# Mutating a minibinder against a ribonuclease P protein

The starting design is an 81-residue minibinder that lays four strands and a loop against a surface rich in arginine and lysine. Its target is the ribonuclease P protein component from Nitrospirota. All structures and binding outcomes here are computational estimates, and none has been measured.

Target sequence: MGCGEETPPCPMTPNTHRGDGIFLRSSRDIQIVKQHGRRMSTGLFNLLAYKMDDAPSRVGIIVGKRFGNAVRRNRAKRVFRELVRQLYPDLVAGRGLLVFPKRDALLQSREGLVQAWRTSLERLHLLRSRAC

Starting binder: VRHFFKKAKASSEREIYEEMRNFIDEVIRYLEENGLSEKYRLESLFMSPFEEHDEAWMQLIYSDGEDEIYFNLMIEEEEEE

The two are predicted to dock like this:
Amino acid sequence: MGCGEETPPCPMTPNTHRGDGIFLRSSRDIQIVKQHGRRMSTGLFNLLAYKMDDAPSRVGIIVGKRFGNAVRRNRAKRVFRELVRQLYPDLVAGRGLLVFPKRDALLQSREGLVQAWRTSLERLHLLRSRAC
Amino acid sequence: VRHFFKKAKASSEREIYEEMRNFIDEVIRYLEENGLSEKYRLESLFMSPFEEHDEAWMQLIYSDGEDEIYFNLMIEEEEEE
């Protein structure tokens, strides 16, 4: 009975996508984010964010051939998918994001990587400020 | 908001620096030729070399406090001859 579907002015609705629906996979949408997004670098990844309309946010994980062999690339993708899932409920809606892992990310503790991700989202104003 | 995108190729660190320098000159020229130089200031600069990525990037964002102009350079590795 608190904030949510019944209360008029609470503007914040959690992103409700679950599972693979939170990931950006379309080549067309990835290209749009690459061309229009605001870019940010950290020691562990590069991040792009672009404001899209009316959609739940989606996050693409980009690991190219220079990262390493297929085993290493797949490990990076798995690590970052888990990372994205963990903070997705706190992510504002209406964004397309791309993250480009760096190799050093795979050397970090889970906690360290989560903190770097959270800090990046905070700096780009991509986290929900408060729930009702 | 205006977005500009340039694609280039490079095969050495020197060529990457040359492409980035040329891009900066093009951005400054665009702003001058369009009468934007006095109102728009550089707000953000992003630069990423290849390293473990397949593309090198430079992004300049200029703003007058209300509007933004994004200038994007993507550099791909040139194939060996």

The binder's loop around Glu52 and His53 reaches target Arg66, Phe67 and Phe100, while its strands cover target Lys34 through Ser41. Each mutant of the binder is compared with the parent sequence, the best design up to that point.

## Phenylalanine 5 to lysine, glutamate 43 to glutamine, glutamate 52 to valine

Phe5 touches target Gln35, Glu43 grazes target Arg38, and Glu52 hydrogen-bonds to the target backbone at Phe67 and Arg103. What does replacing them do?

Result: Predicted affinity is lower. Lys5 and Gln43 keep similar contacts, but Val52 loses those hydrogen bonds, which may loosen the loop.

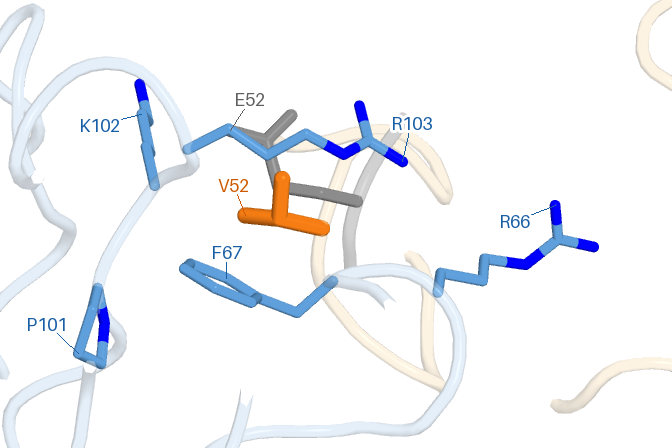
Glutamate 52 to valine near target Phe67 and Arg103, with the old side chain gray, the new orange and target residues blue. These views use one predicted model apiece and draw its polar contacts as dashes; some don't hold up in repeat predictions, and the text doesn't count them.

## Histidine 3 to threonine, phenylalanine 46 to tryptophan, tyrosine 70 to asparagine

His3 meets target His36, Phe46 covers target Arg39 through Ser41, and Tyr70 rests against target Arg38. How does this mutant fare?

Result: It is predicted to weaken binding. Trp46 loses target Met40 and Asn70 only brushes target Arg38, perhaps because arginine lies better against a ring.

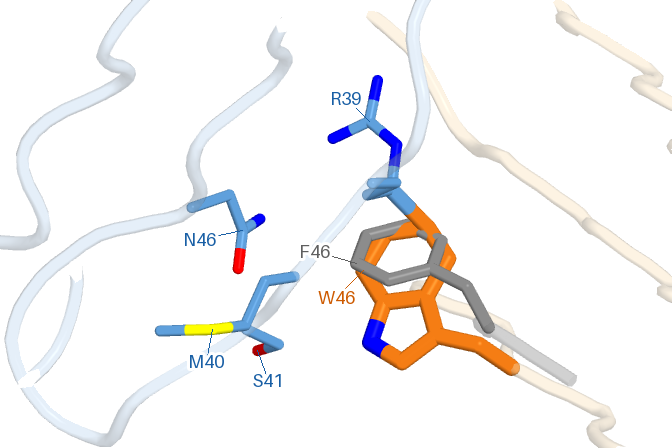
Phenylalanine 46 to tryptophan beside target Arg39, Met40 and Ser41.

## Serine 48 to glutamate, glutamate 52 to aspartate, tyrosine 70 to phenylalanine

What follows from changing Ser48, hydrogen-bonded to target Asn46, along with Glu52 at target Arg103 and Tyr70 at target Arg38?

Result: Predicted affinity is higher, and this becomes the parent sequence. Glu48 and Asp52 form salt bridges with target Lys102 and Arg103 respectively, while Phe70 preserves the ring contact. Better charge pairing probably contributes.

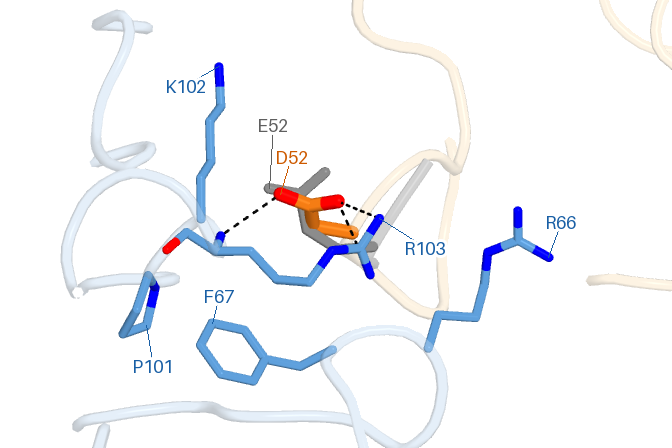
Glutamate 52 to aspartate beside target Lys102 and Arg103.

## Aspartate 52 to glutamate, histidine 53 to glutamate, glutamate 55 to tyrosine

Asp52 pairs with target Arg103, His53 hydrogen-bonds to the target backbone at Phe100 and Pro101, and Glu55 pairs with target Lys34. What happens when they change?

Result: Predicted affinity decreases. Glu52 keeps its salt bridge, but Glu53 loses those backbone bonds and uncharged Tyr55 hardly reaches target Lys34. Either loss could matter.

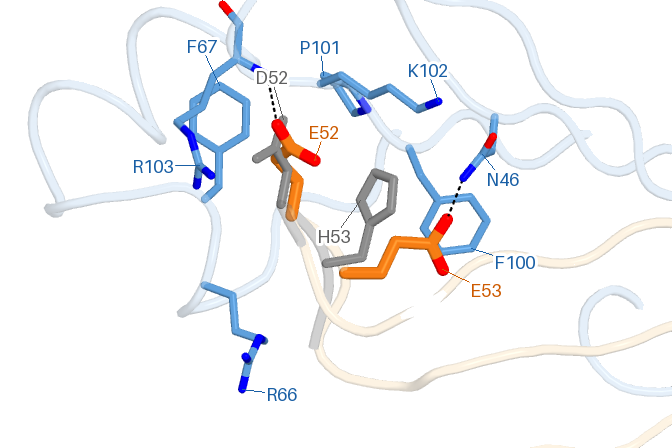
Aspartate 52 and histidine 53, each to glutamate, near target Phe100 and Arg103.

## Glutamate 55 to tyrosine, glutamate 68 to tryptophan

These glutamates form salt bridges with target Lys34 and Arg38 respectively. How do aromatic residues compare?

Result: They are predicted to be strongly deleterious. The binder cannot be placed reliably, possibly because neither ring supplies the lost negative charge.

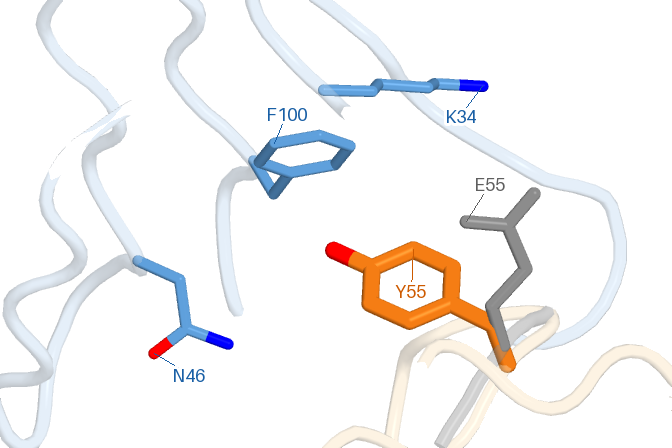
Glutamate 55 to tyrosine, shown with target Lys34.

## Glutamate 48 to asparagine, histidine 53 to glutamate, phenylalanine 70 to isoleucine

Glu48 pairs with target Lys102, His53 bonds to target backbone, and Phe70 lies against target Arg38. Which way does predicted affinity move?

Result: It decreases sharply. Asn48 loses the salt bridge and Ile70 scarcely meets target Arg38. Glu53 gains a salt bridge to target Arg39, apparently too little to offset these losses and the loop's missing backbone bonds.

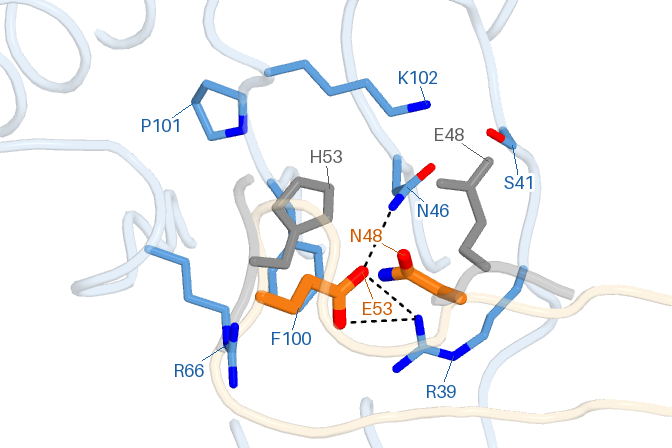
Histidine 53 to glutamate and glutamate 48 to asparagine near target Arg39, Asn46 and Lys102.

## Aspartate 54 to threonine, glutamate 55 to tyrosine, glutamate 77 to leucine

Asp54 hydrogen-bonds to the target backbone at Lys65 and Arg66, while Glu55 and Glu77 pair with target Lys34 and Arg66. What if all become uncharged?

Result: Predicted affinity is far lower. Leu77 still touches target Arg66, but those hydrogen bonds and salt bridges vanish, suggesting that this basic surface prefers acids.

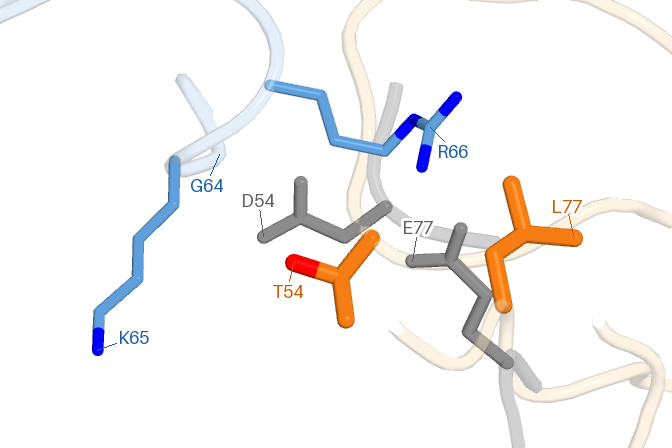
Aspartate 54 to threonine and glutamate 77 to leucine around target Lys65 and Arg66.

## Proline 49 to isoleucine, aspartate 52 to glutamate, tryptophan 57 to histidine

Pro49 has no consistent target contact, Asp52 pairs with target Arg103, and Trp57 leans on target Lys34 and Arg39. What does this combination do?

Result: It is predicted to strengthen binding and becomes the parent sequence. His57 hydrogen-bonds to target Arg39, and Glu52 bonds backbone to backbone with target Arg66. Binder Phe50 shifts onto target Asn46, Leu48 and Phe100. Ile49 makes no lasting contact, but removing proline may let the strand settle differently.

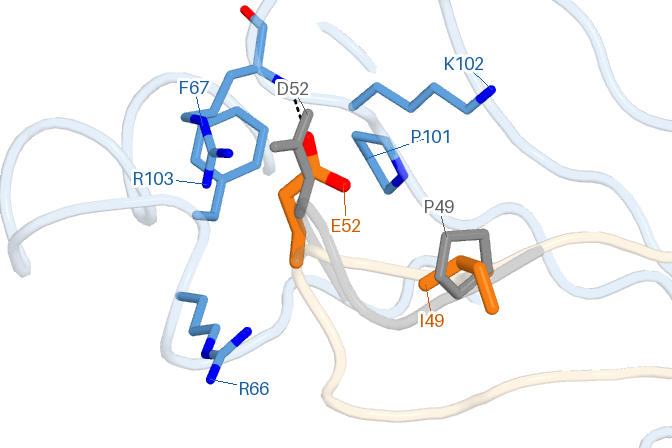
Aspartate 52 to glutamate and proline 49 to isoleucine, with target Arg66 and Arg103.

## Phenylalanine 5 to arginine, glutamate 52 to aspartate, histidine 53 to glycine

Phe5 touches target Gln35, Glu52 bonds to target Arg66, and His53 now nestles against target Ile62 through Gly64. How do the replacements fare?

Result: They are expected to hurt greatly. Arg5 keeps its contact and Asp52 pairs with target Arg103, but the loop loses backbone bonds. Glycine probably leaves histidine's niche empty.

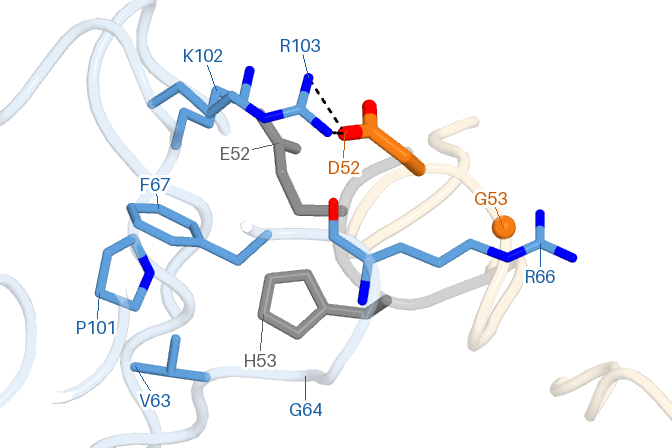
Glutamate 52 to aspartate and histidine 53 to glycine near target Gly64 and Arg103.

## Glutamate 52 to glutamine, glutamate 55 to tyrosine, isoleucine 61 to tyrosine

What comes of altering Glu52, bonded to target backbone, Glu55, paired with target Lys34, and Ile61, which skims target Arg38?

Result: Predicted affinity decreases steeply, and no dependable arrangement emerges. Lost negative charge is a possible cause, though there are no contacts to confirm it.

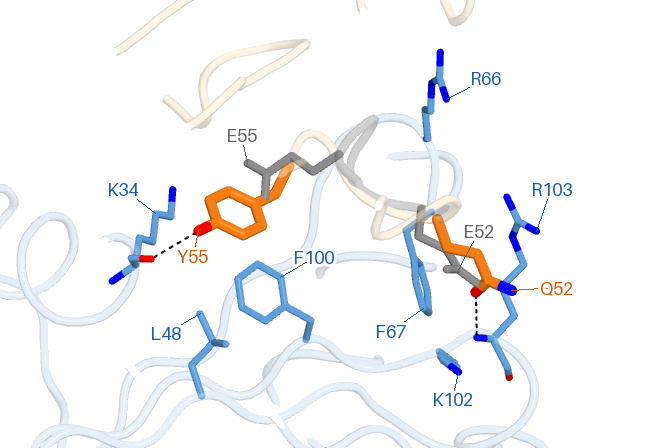
Glutamate 52 to glutamine and glutamate 55 to tyrosine, with target Lys34 and Arg103.

## Phenylalanine 50 to aspartate, phenylalanine 70 to valine, asparagine 72 to serine

Phe50 sits against target Leu48 and Phe100, Phe70 covers target Arg38, and Asn72 hydrogen-bonds to the target backbone at Gln35. What do smaller residues do?

Result: They are predicted to weaken binding severely, leaving the binder's placement uncertain. Aspartate plausibly suits the hydrophobic patch poorly, despite the basic surroundings.

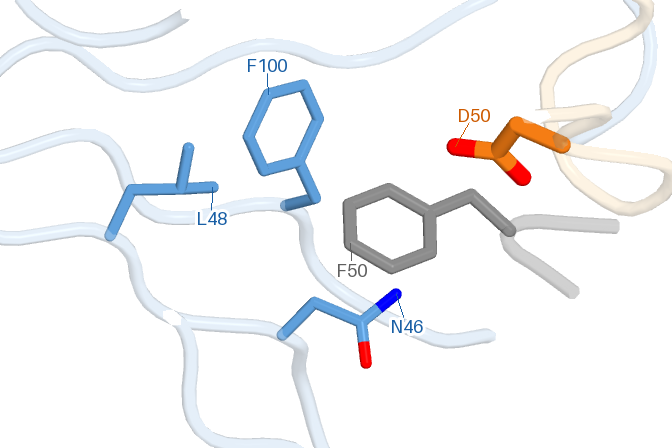
Phenylalanine 50 to aspartate, with target Asn46, Leu48 and Phe100.

## Glutamate 52 to leucine, phenylalanine 70 to lysine

Glu52 bonds to the target backbone at Arg66 and Arg103, and Phe70 flanks target Arg38. How does this pair of mutations compare?

Result: Predicted affinity is much lower. Leu52 keeps the neighbors without the hydrogen bonds. Lys70 bonds to the target backbone at His36 but may be repelled by target Arg38.

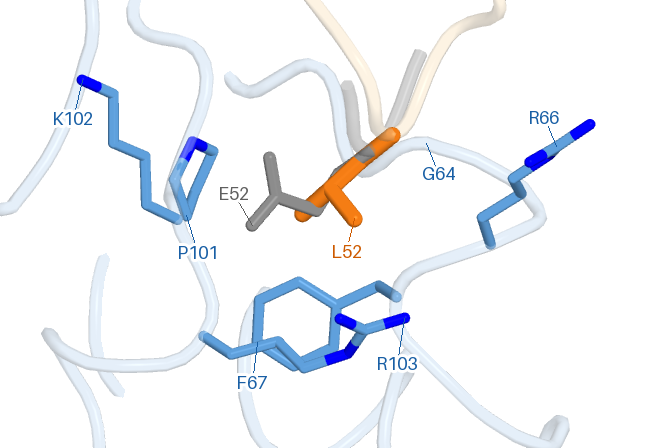
Glutamate 52 to leucine among target Arg66, Phe67 and Arg103.

## Histidine 3 to tyrosine, glutamate 48 to serine, aspartate 54 to glutamate

His3 contacts target His36, while Glu48 and Asp54 form salt bridges with target Lys102 and Arg66. What is the effect of changing them?

Result: The mutant is predicted to be highly deleterious. Tyr3 keeps its neighbor, but the salt bridges disappear and binder Phe50 leaves its hydrophobic patch, which together may explain the drop.

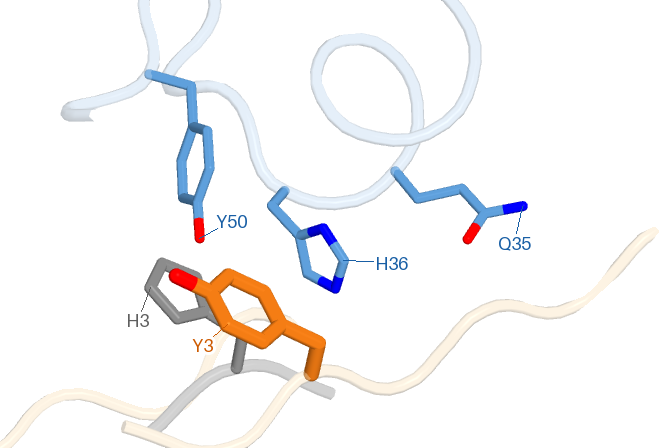
Histidine 3 to tyrosine near target Gln35, His36 and Tyr50.

## Phenylalanine 5 to glutamine, phenylalanine 50 to valine, histidine 53 to asparagine

Phe5 meets target Gln35, and Phe50 and His53 both touch target Phe100. What happens without these binder rings?

Result: Predicted affinity decreases greatly, and the complex cannot be modelled with confidence. Smaller side chains may underfill the space around target Phe100.

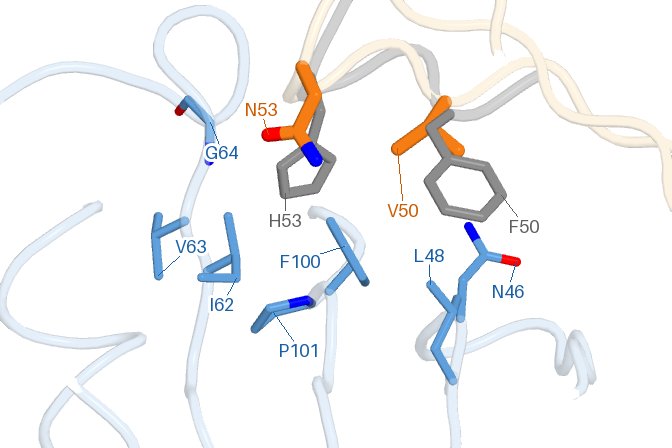
Histidine 53 to asparagine and phenylalanine 50 to valine, overlaid on the parent's pose near target Leu48, Ile62 and Phe100.

## Histidine 3 to tyrosine, phenylalanine 5 to valine, phenylalanine 46 to tyrosine

What follows from replacing His3 at target His36, Phe5 at target Gln35, and Phe46 along target Arg39 through Ser41?

Result: The combination is predicted to be roughly neutral, so the parent sequence stays. Tyr3 reaches target Tyr50, and Tyr46 hydrogen-bonds to target Ser41 and Asn46. The contacts do not explain why no gain follows.

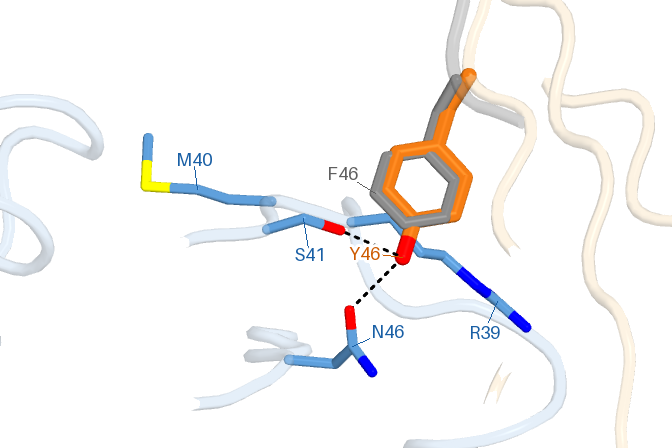
Phenylalanine 46 to tyrosine beside target Ser41 and Asn46.

## Valine 1 to proline, histidine 3 to tyrosine

Val1 has no regular target partner, and His3 rests against target His36. How does this mutant fare?

Result: It is predicted to be beneficial and is kept. Pro1 finds no stable partner, while Tyr3 spans target His36 and Tyr50. The larger ring is a plausible contributor, but it is never tested alone, and its other combinations bring no gain.

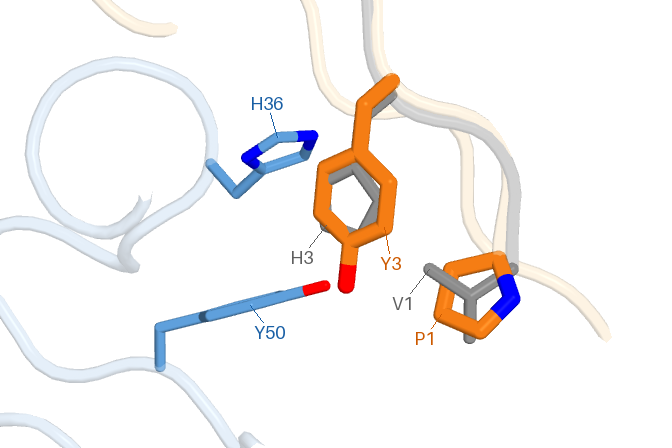
Histidine 3 to tyrosine and valine 1 to proline, with target His36 and Tyr50.

## What does this target want from a binder?

This last mutant is the best overall, with a confidently modelled interface and far higher predicted affinity than the start. It carries Pro1, Tyr3, Glu48, Ile49, His57 and Phe70, with Glu52 restored.

Final binder: PRYFFKKAKASSEREIYEEMRNFIDEVIRYLEENGLSEKYRLESLFMEIFEEHDEAHMQLIYSDGEDEIFFNLMIEEEEEE

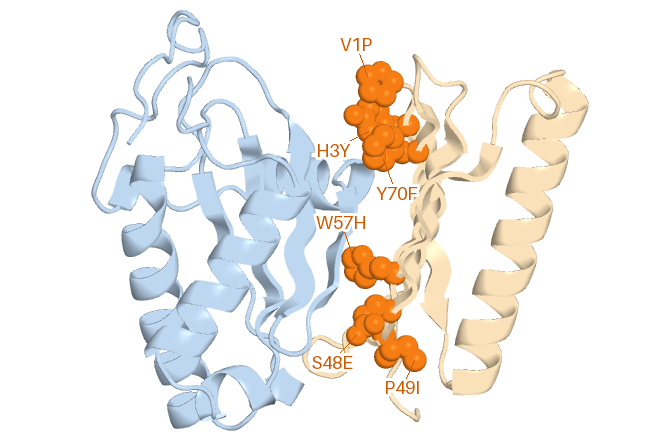
The final complex, with the target pale blue, the binder pale orange and side chains that differ from the start as orange spheres.

Because mutations come in groups, each position's preference is an inference. The predictions favor acids at binder positions 48, 54, 55, 68 and 77, facing target Lys102, Arg66, Lys34 and Arg38. In the binder's loop, they favor an acid at 52 and histidine at 53, both hydrogen-bonded to target backbone.

They also favor binder rings: Phe50 on target Leu48 and Phe100, Phe70 along target Arg38, and, more tentatively, Tyr3 beside target Tyr50 and His57 at target Arg39. They argue against neutralizing the interface acids, replacing His53, or exchanging the rings at 50 and 70 for small or charged side chains.